The target is an RNA polymerase sigma-70 region 4 domain-containing protein from Bacteroidota.

Target sequence (residues cited without a prefix): MVDSGSDSNPDRELTADSLKKEITAVLRVLSFREAEIISAYFGLNGVPQMNLDEIAENYDLTRERVRQIKERAIRRLRRASTSKLLKSYL

Starting antibody Fv (heavy chain H:, light chain L:, each numbered sequentially): VH: QVQLVQSGAEVKKPGSSVKVSCKASGGSISYGSLHWVRQAPGQGLEWMGIIYPSSGVAYYNQRFKGRVTITADESTSTAYMELSSLRSEDTAVYYCARLPFGTKSADYRTVWGQGTLVTVSS VL: DIVMTQTPLSLSVTPGQPASISCRSSQSLLDSYGDTDLHWYLQKPGQSPQLLIYEVSNRFSGVPDRFSGSGSGTDFTLKISRVEAEDVGVYYCMQALGLLFTFGQGTKLEIK

Predicted starting complex, target first:
Amino acid sequence: MVDSGSDSNPDRELTADSLKKEITAVLRVLSFREAEIISAYFGLNGVPQMNLDEIAENYDLTRERVRQIKERAIRRLRRASTSKLLKSYL
Amino acid sequence: QVQLVQSGAEVKKPGSSVKVSCKASGGSISYGSLHWVRQAPGQGLEWMGIIYPSSGVAYYNQRFKGRVTITADESTSTAYMELSSLRSEDTAVYYCARLPFGTKSADYRTVWGQGTLVTVSS
Amino acid sequence: DIVMTQTPLSLSVTPGQPASISCRSSQSLLDSYGDTDLHWYLQKPGQSPQLLIYEVSNRFSGVPDRFSGSGSGTDFTLKISRVEAEDVGVYYCMQALGLLFTFGQGTKLEIK
């Protein structure tokens, strides 16, 4: 038995897909390195979602450097976004 | 291990359009981003644009904005670049490429298609 | 657009001698983290381009140690300590600071 939101499961997937597209649409405000890391952090653009330690290993960075890049990139995405849904998600 | 295989050479008349395909084999077109780069005979490399195939979002070199459209079809693992209003100056080899920066895990992500010669002549 | 300017556009070198290629950007490629998204590609005759150096100075996998990159800000250099016949081709610098990339004009390396 699906949960009480079974009829919203397809709606949530469409919303989730729309949200991922919205994030990708504002990636141009980031550097290419920042965009790559954000894709991994949120599991965007066909990239498996990774935690900070996995990203650090994958990109040969320290965990703290990844955290700093992520935090700054999220602030820039929030500033660039006009979507209320996207801003609340970030 | 991912390969990018492009469509064959084309000869086009001025004013027409061309659509070059780029199919991922041994992996998915949807992973990360994909770029298009061209090279006129005897000339240097010119970056045309980038697409994120999983979302369909693309960004273009402003010199080509209005004439170039980059798309992707995840179901066929194929990306496309269409260039309209062709002129003789558009004669070039067109490449699709993955251009990640150099992490260890990105070694297999740096790949170029074999190139597609497009000749524009009357 | 960030303009990338290479000098020289052509270079003829005796085998075993060094070579040096300069690349200048119209604006700084240094980000706030101290990283610089300046890369070097080599296109050998009849081949697709291949990555040579990434992020100014890091050699890509399989690239011989006679290749080195340096520079900061707006000025970058690729050096080949001893040119070999296999090094012939066109060298391009490329900036990838944002999502909108730019190549330099290319430097053709030939053997005397």

All structures and binding effects described here are predicted by computation, and none has been measured.

The first step, L:D35->Y in CDR-L1, gives a predicted gain. The aspartate forms salt bridges with R33 and R65, whereas the tyrosine lies against both arginines and reaches L61. Meanwhile L:D31 takes up a salt bridge with R33. A ring probably suits this patch because arginine offers a broad surface as well as a charge. This design becomes the baseline.

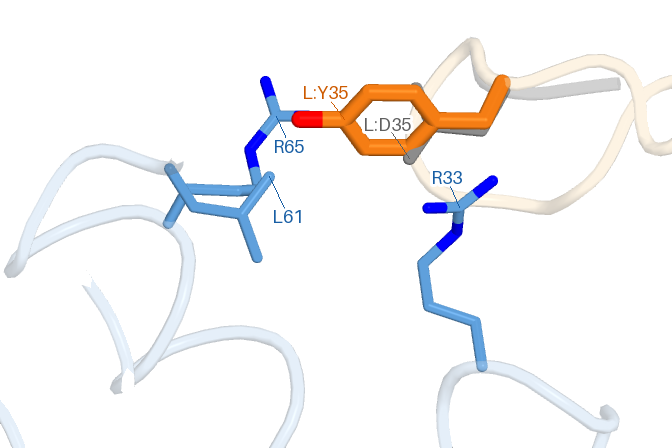
L:D35->Y beside R33, L61 and R65, with the old side chain gray, the new one orange and target residues blue. Dashes in these pictures mark polar contacts in a single prediction; the text goes by what most predictions agree on, which may be fewer bonds.

Combining H:Y52->P, H:Y108->R, L:S32->Y and L:L99->F brings a large predicted loss. The replacements remove a ring that covers T24, L27 and N45 and a serine that hydrogen-bonds to R72 and R76, and they alter the side chain facing L27, R28 and F32. The variant cannot be placed reliably on the target, so the cause stays open.

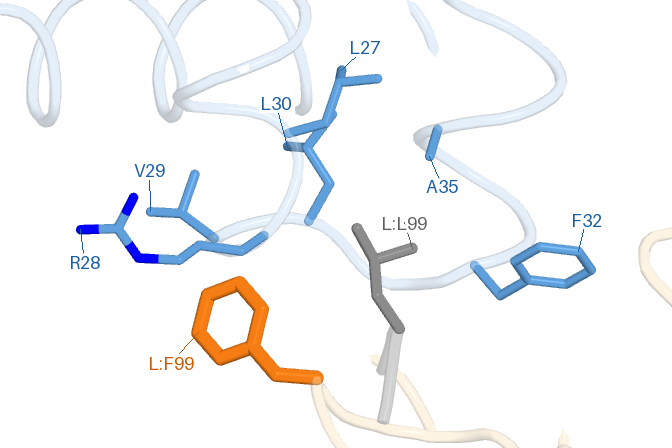
L:L99->F near L27, R28, F32 and A35, with the variant laid onto the baseline's pose.

H:S54->G, H:S55->G, H:Y108->H and L:Y35->D together are strongly disfavored by the calculation, and again no dependable pose emerges. In the baseline, H:S54 meets N45 and the G46 backbone, and H:S55 rests on T24. Adjacent glycines may loosen CDR-H2, while the aspartate undoes the earlier gain.

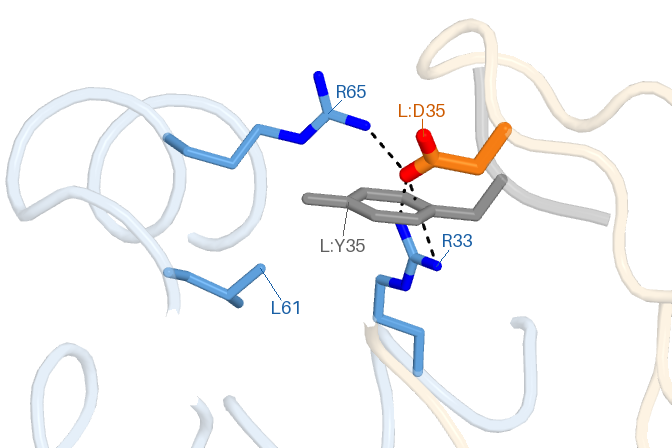
L:Y35->D with R33, L61 and R65.

The pair H:S30->V and L:L99->Y comes out ahead in the prediction. In CDR-L3, the tyrosine keeps the leucine's contacts with L27, R28 and F32 and extends to A35. Nearby, H:I50 now meets F32, H:V57 meets A25, and H:Y59 hydrogen-bonds to the L27 backbone. H:V30 only grazes N45 and G46, as the serine does, so the tyrosine seems the likelier contributor, though this step cannot separate them. Both enter the baseline.

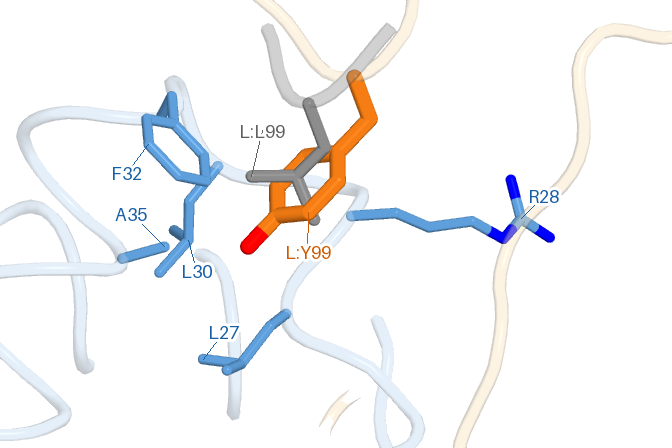
L:L99->Y among L27, R28, L30, F32 and A35.

L:S32->D leaves the prediction essentially unchanged. A hydrogen bond to R72 gives way to salt bridges with R72 and R76, while H:K104 loses its salt bridge with D60. The new ion pairs may do little more than repay the cost of stripping water from their charges. The serine stays.

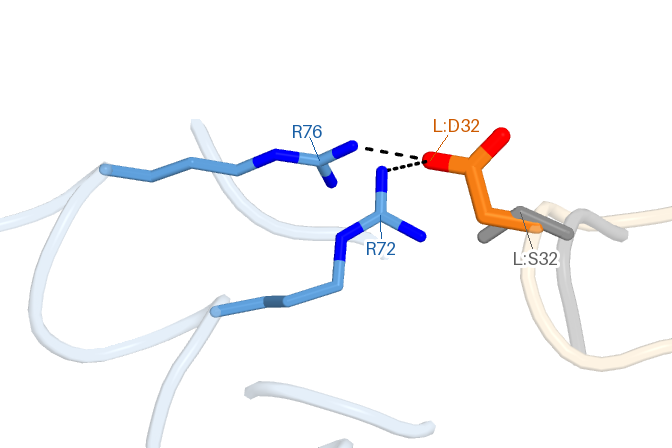
L:S32->D facing R72 and R76.

In CDR-H3, the set H:P100->S, H:T103->G, H:A106->L and H:Y108->E is favored by the calculation. H:S100 hydrogen-bonds to E36, where the proline has no lasting contact. The glycine gives up the threonine's packing against Y59, and H:106 and H:108 have no steady partner before or after. H:K104 loses its bridge to D60 and settles against N58, H:S55 and H:V57 reach K21, and L:D37 loses a salt bridge with R33. The new hydrogen bond and a more pliable loop are plausible causes, but neither is isolated. All four replacements are carried forward.

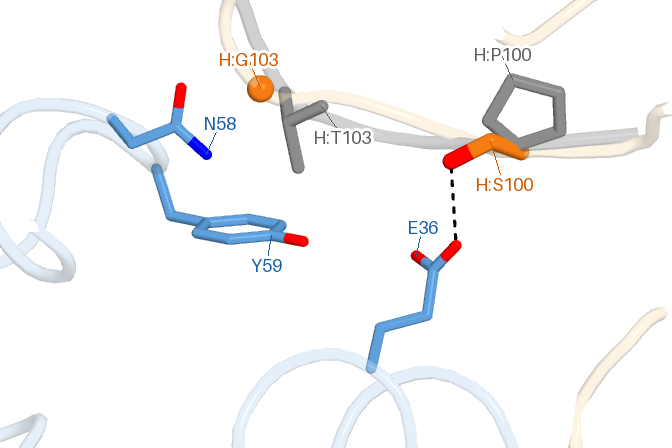
H:T103->G and H:P100->S with E36, N58 and Y59.

With H:Y52->H, H:V57->E, L:D31->L and L:Y35->W, the design comes out far behind in the prediction. The light chain adds contacts, as the tryptophan reaches I37 and I69 and the leucine meets S31. CDR-H2, however, retreats from its helix: the histidine holds N45 but not T24 or L27, the glutamate forfeits the valine's fit against K21 and T24, and H:Y59 loses its bond to the A25 backbone. That retreat may outweigh the added packing.

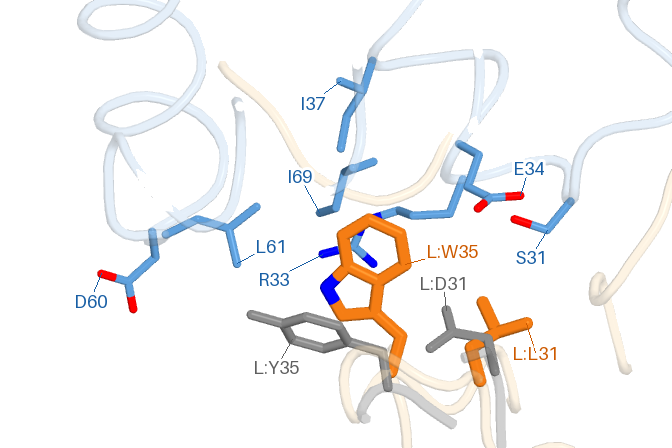
L:Y35->W and L:D31->L near S31, R33, I37, L61 and I69.

L:G98->H produces a predicted loss. The glycine brushes F32, but the histidine finds no steady partner. The backbone hydrogen bond with F32 shifts from L:L97 to L:A96, L:Y33 loses its bond to E34, and L:Y35 leaves L61, although H:R109 gains a salt bridge with E36. Glycine probably permits a loop shape that seats its neighbors well.

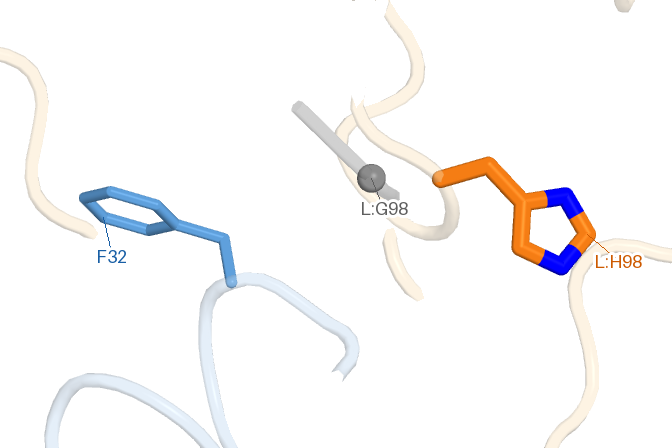
L:G98->H next to F32.

The calculation strongly disfavors H:S55->W, L:S32->M, L:Y33->N and L:L97->V as a group. No trustworthy complex results, so only the old contacts offer clues. L:Y33 lies against E34, R65, I69 and R72, a span that asparagine is unlikely to cover, and tryptophan may crowd K21.

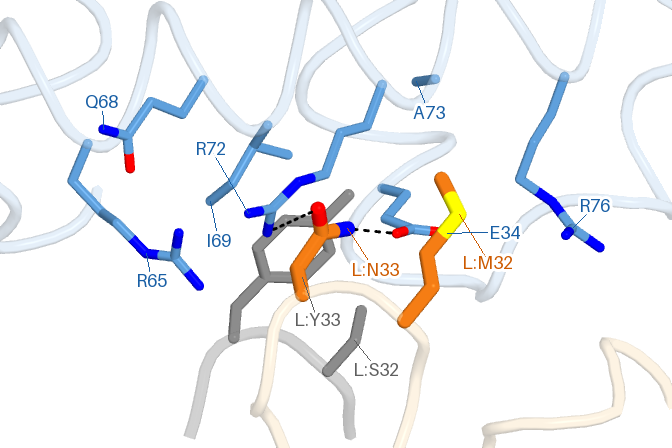
L:Y33->N and L:S32->M with E34, R65, I69 and R72.

H:V30->S, H:G103->Y, L:Y35->N and L:Y99->L amount to a large predicted loss. The new tyrosine rests on N58 and Y59, but the asparagine gives up L61 and the leucine gives up A35. H:H35 also leaves F32, and H:K104 loses a backbone hydrogen bond to N58. The added ring does not appear to make up for those removed.

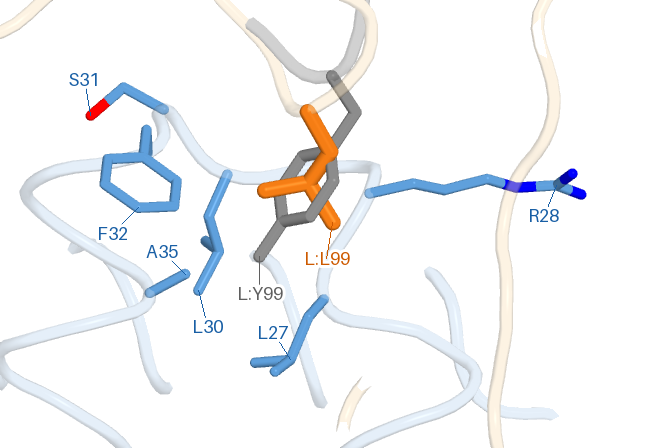
L:Y99->L with L27, R28, F32 and A35.

A related step, H:V30->S, H:S33->G, H:G103->P and L:Y99->L, falls far behind in the prediction. The A35 contact disappears, along with those of H:H35 and, more faintly, H:S33 with F32. The proline touches N58, but neighboring H:K104 loses its backbone hydrogen bonding to that residue, perhaps partly because proline restricts the loop.

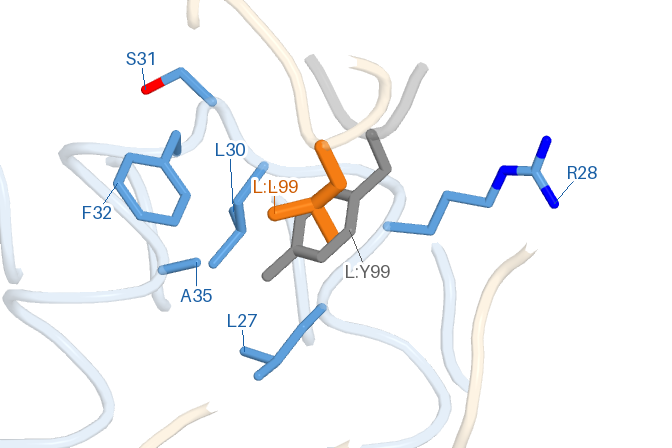
L:Y99->L beside L30, S31, F32 and A35.

Made alone, L:Y99->L is disfavored by the calculation. Leucine still meets L27, R28 and F32 but falls short of A35. The H:H35 contact with F32 and a backbone bond from H:K104 to N58 go as well. This isolates the tyrosine's contribution and suggests that it both fills its own site and helps seat the heavy chain. The loss is smaller than in the preceding two steps, so their other replacements probably add harm.

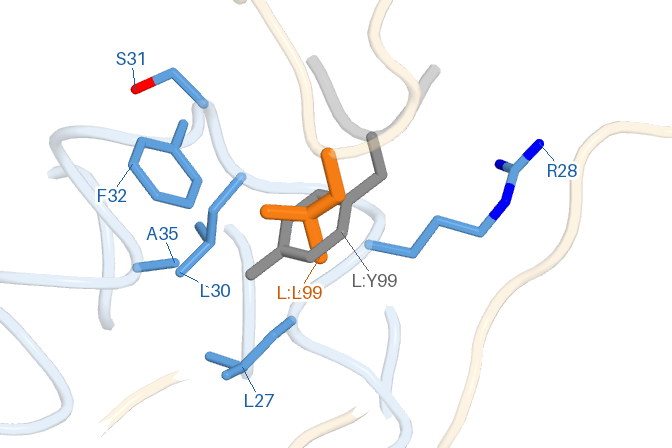
L:Y99->L among L27, R28, F32 and A35.

L:Y35->F comes out level in the prediction. Phenylalanine lies against R33 and L61 just as tyrosine does, which implies that the ring matters and the hydroxyl adds little. The baseline keeps its tyrosine.

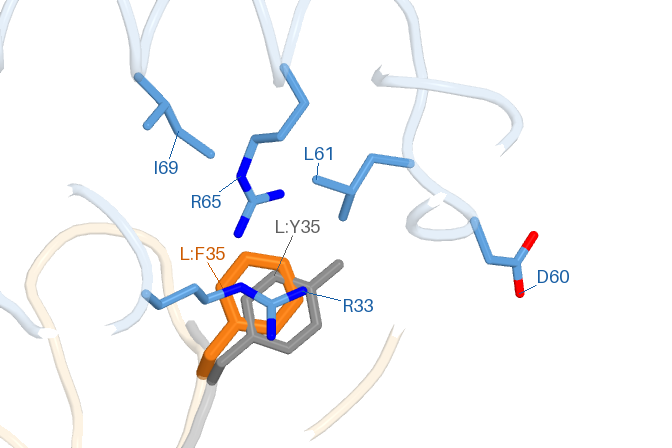
L:Y35->F near R33, L61 and R65.

Together, H:G103->Y, L:S32->D, L:A96->S and L:Y99->L yield a predicted loss. The new tyrosine meets Y59, and L:S96 skims F32 as the alanine does. The aspartate pairs with R76 but sits near the like charge of E34. L:D31 and L:D37 gain salt bridges with R33, yet the A35 contact is gone, and the leucine alone could account for the outcome.

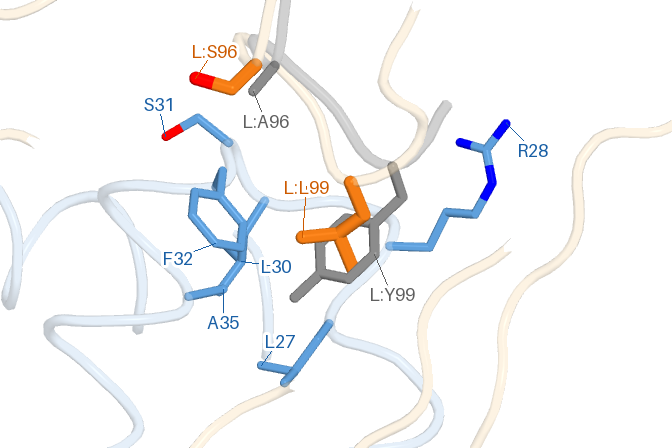
L:Y99->L and L:A96->S with L27, R28, F32 and A35.

The set H:S33->G, L:S32->D, L:Y35->F and L:Y99->L comes out behind in the prediction. Phenylalanine preserves the packing at R33 and L61, and salt bridges form with R33, R72 and R76. The glycine drops a faint contact with F32, while A35 is uncovered and H:H35 leaves F32. Extra charge pairing seems a poor substitute for L:Y99.

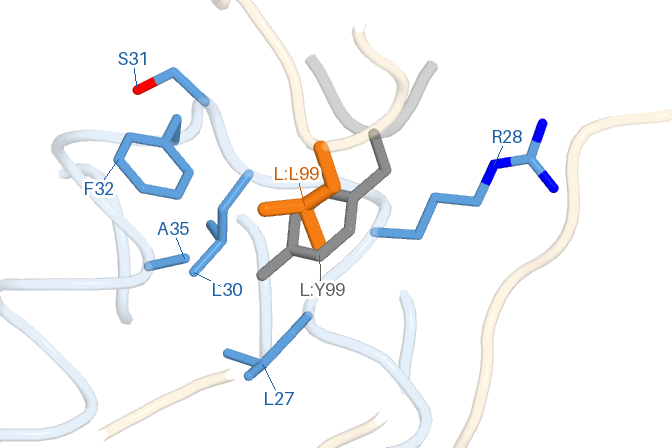
L:Y99->L near R28, L30, F32 and A35.

Pairing H:V30->S with L:Y99->L gives a predicted loss, broadly like that of the leucine alone and with the same contacts missing. Either residue at H:30 only skirts N45 and G46, so the valine shows no clear contribution of its own.

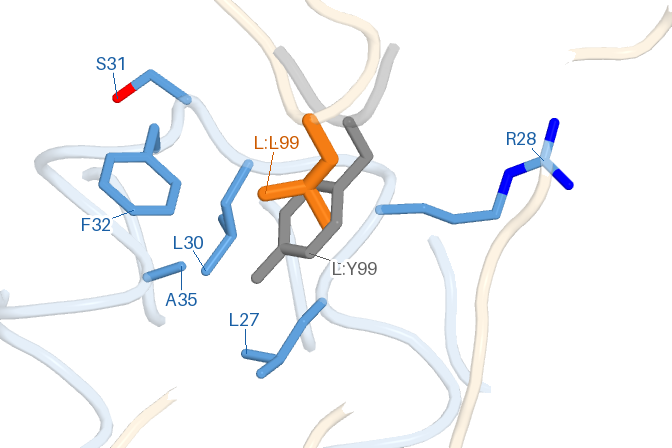
L:Y99->L facing L27, S31, F32 and A35.

The best design is therefore the baseline carrying H:S30->V, H:P100->S, H:T103->G, H:A106->L, H:Y108->E, L:D35->Y and L:L99->Y. It comes out far ahead of the start in the prediction, with moderate confidence in its modelled interface.

Final sequence: VH: QVQLVQSGAEVKKPGSSVKVSCKASGGSIVYGSLHWVRQAPGQGLEWMGIIYPSSGVAYYNQRFKGRVTITADESTSTAYMELSSLRSEDTAVYYCARLSFGGKSLDERTVWGQGTLVTVSS VL: DIVMTQTPLSLSVTPGQPASISCRSSQSLLDSYGYTDLHWYLQKPGQSPQLLIYEVSNRFSGVPDRFSGSGSGTDFTLKISRVEAEDVGVYYCMQALGYLFTFGQGTKLEIK

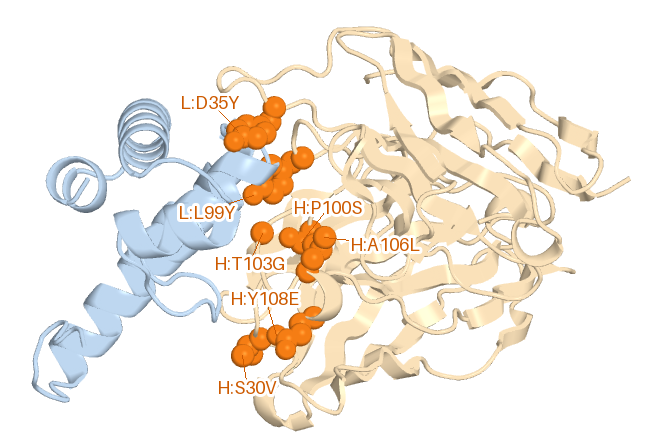
The whole final complex, with the target pale blue, the binder pale orange and side chains that differ from the start as orange spheres.

Against this target, the predictions favor aromatic packing around F32 and R33. The clearest preferences are tyrosine over leucine at L:99, reaching from L27 to A35, and tyrosine or phenylalanine at L:35, against R33 and L61. H:H35, H:I50, H:F101 and L:F101 also surround F32, L:L97 bonds to its backbone, and L:E55 pairs with R33.

On the flanks, the modelled interface rests on tyrosines: L:Y33 between E34 and R72, H:Y52 across T24, L27 and N45, and H:Y59 along the helix backbone, with nonpolar H:V57 nearby. None of these is tested singly. The calculation also favors glycine at L:98 and, as part of a group, a hydrogen-bonding serine at H:100 with glycine at H:103. It gives no reward for added salt bridges at L:32, and it disfavors histidine at L:98 and combinations that swap the contacting rings for smaller side chains or pull CDR-H2 away from K21 and T24.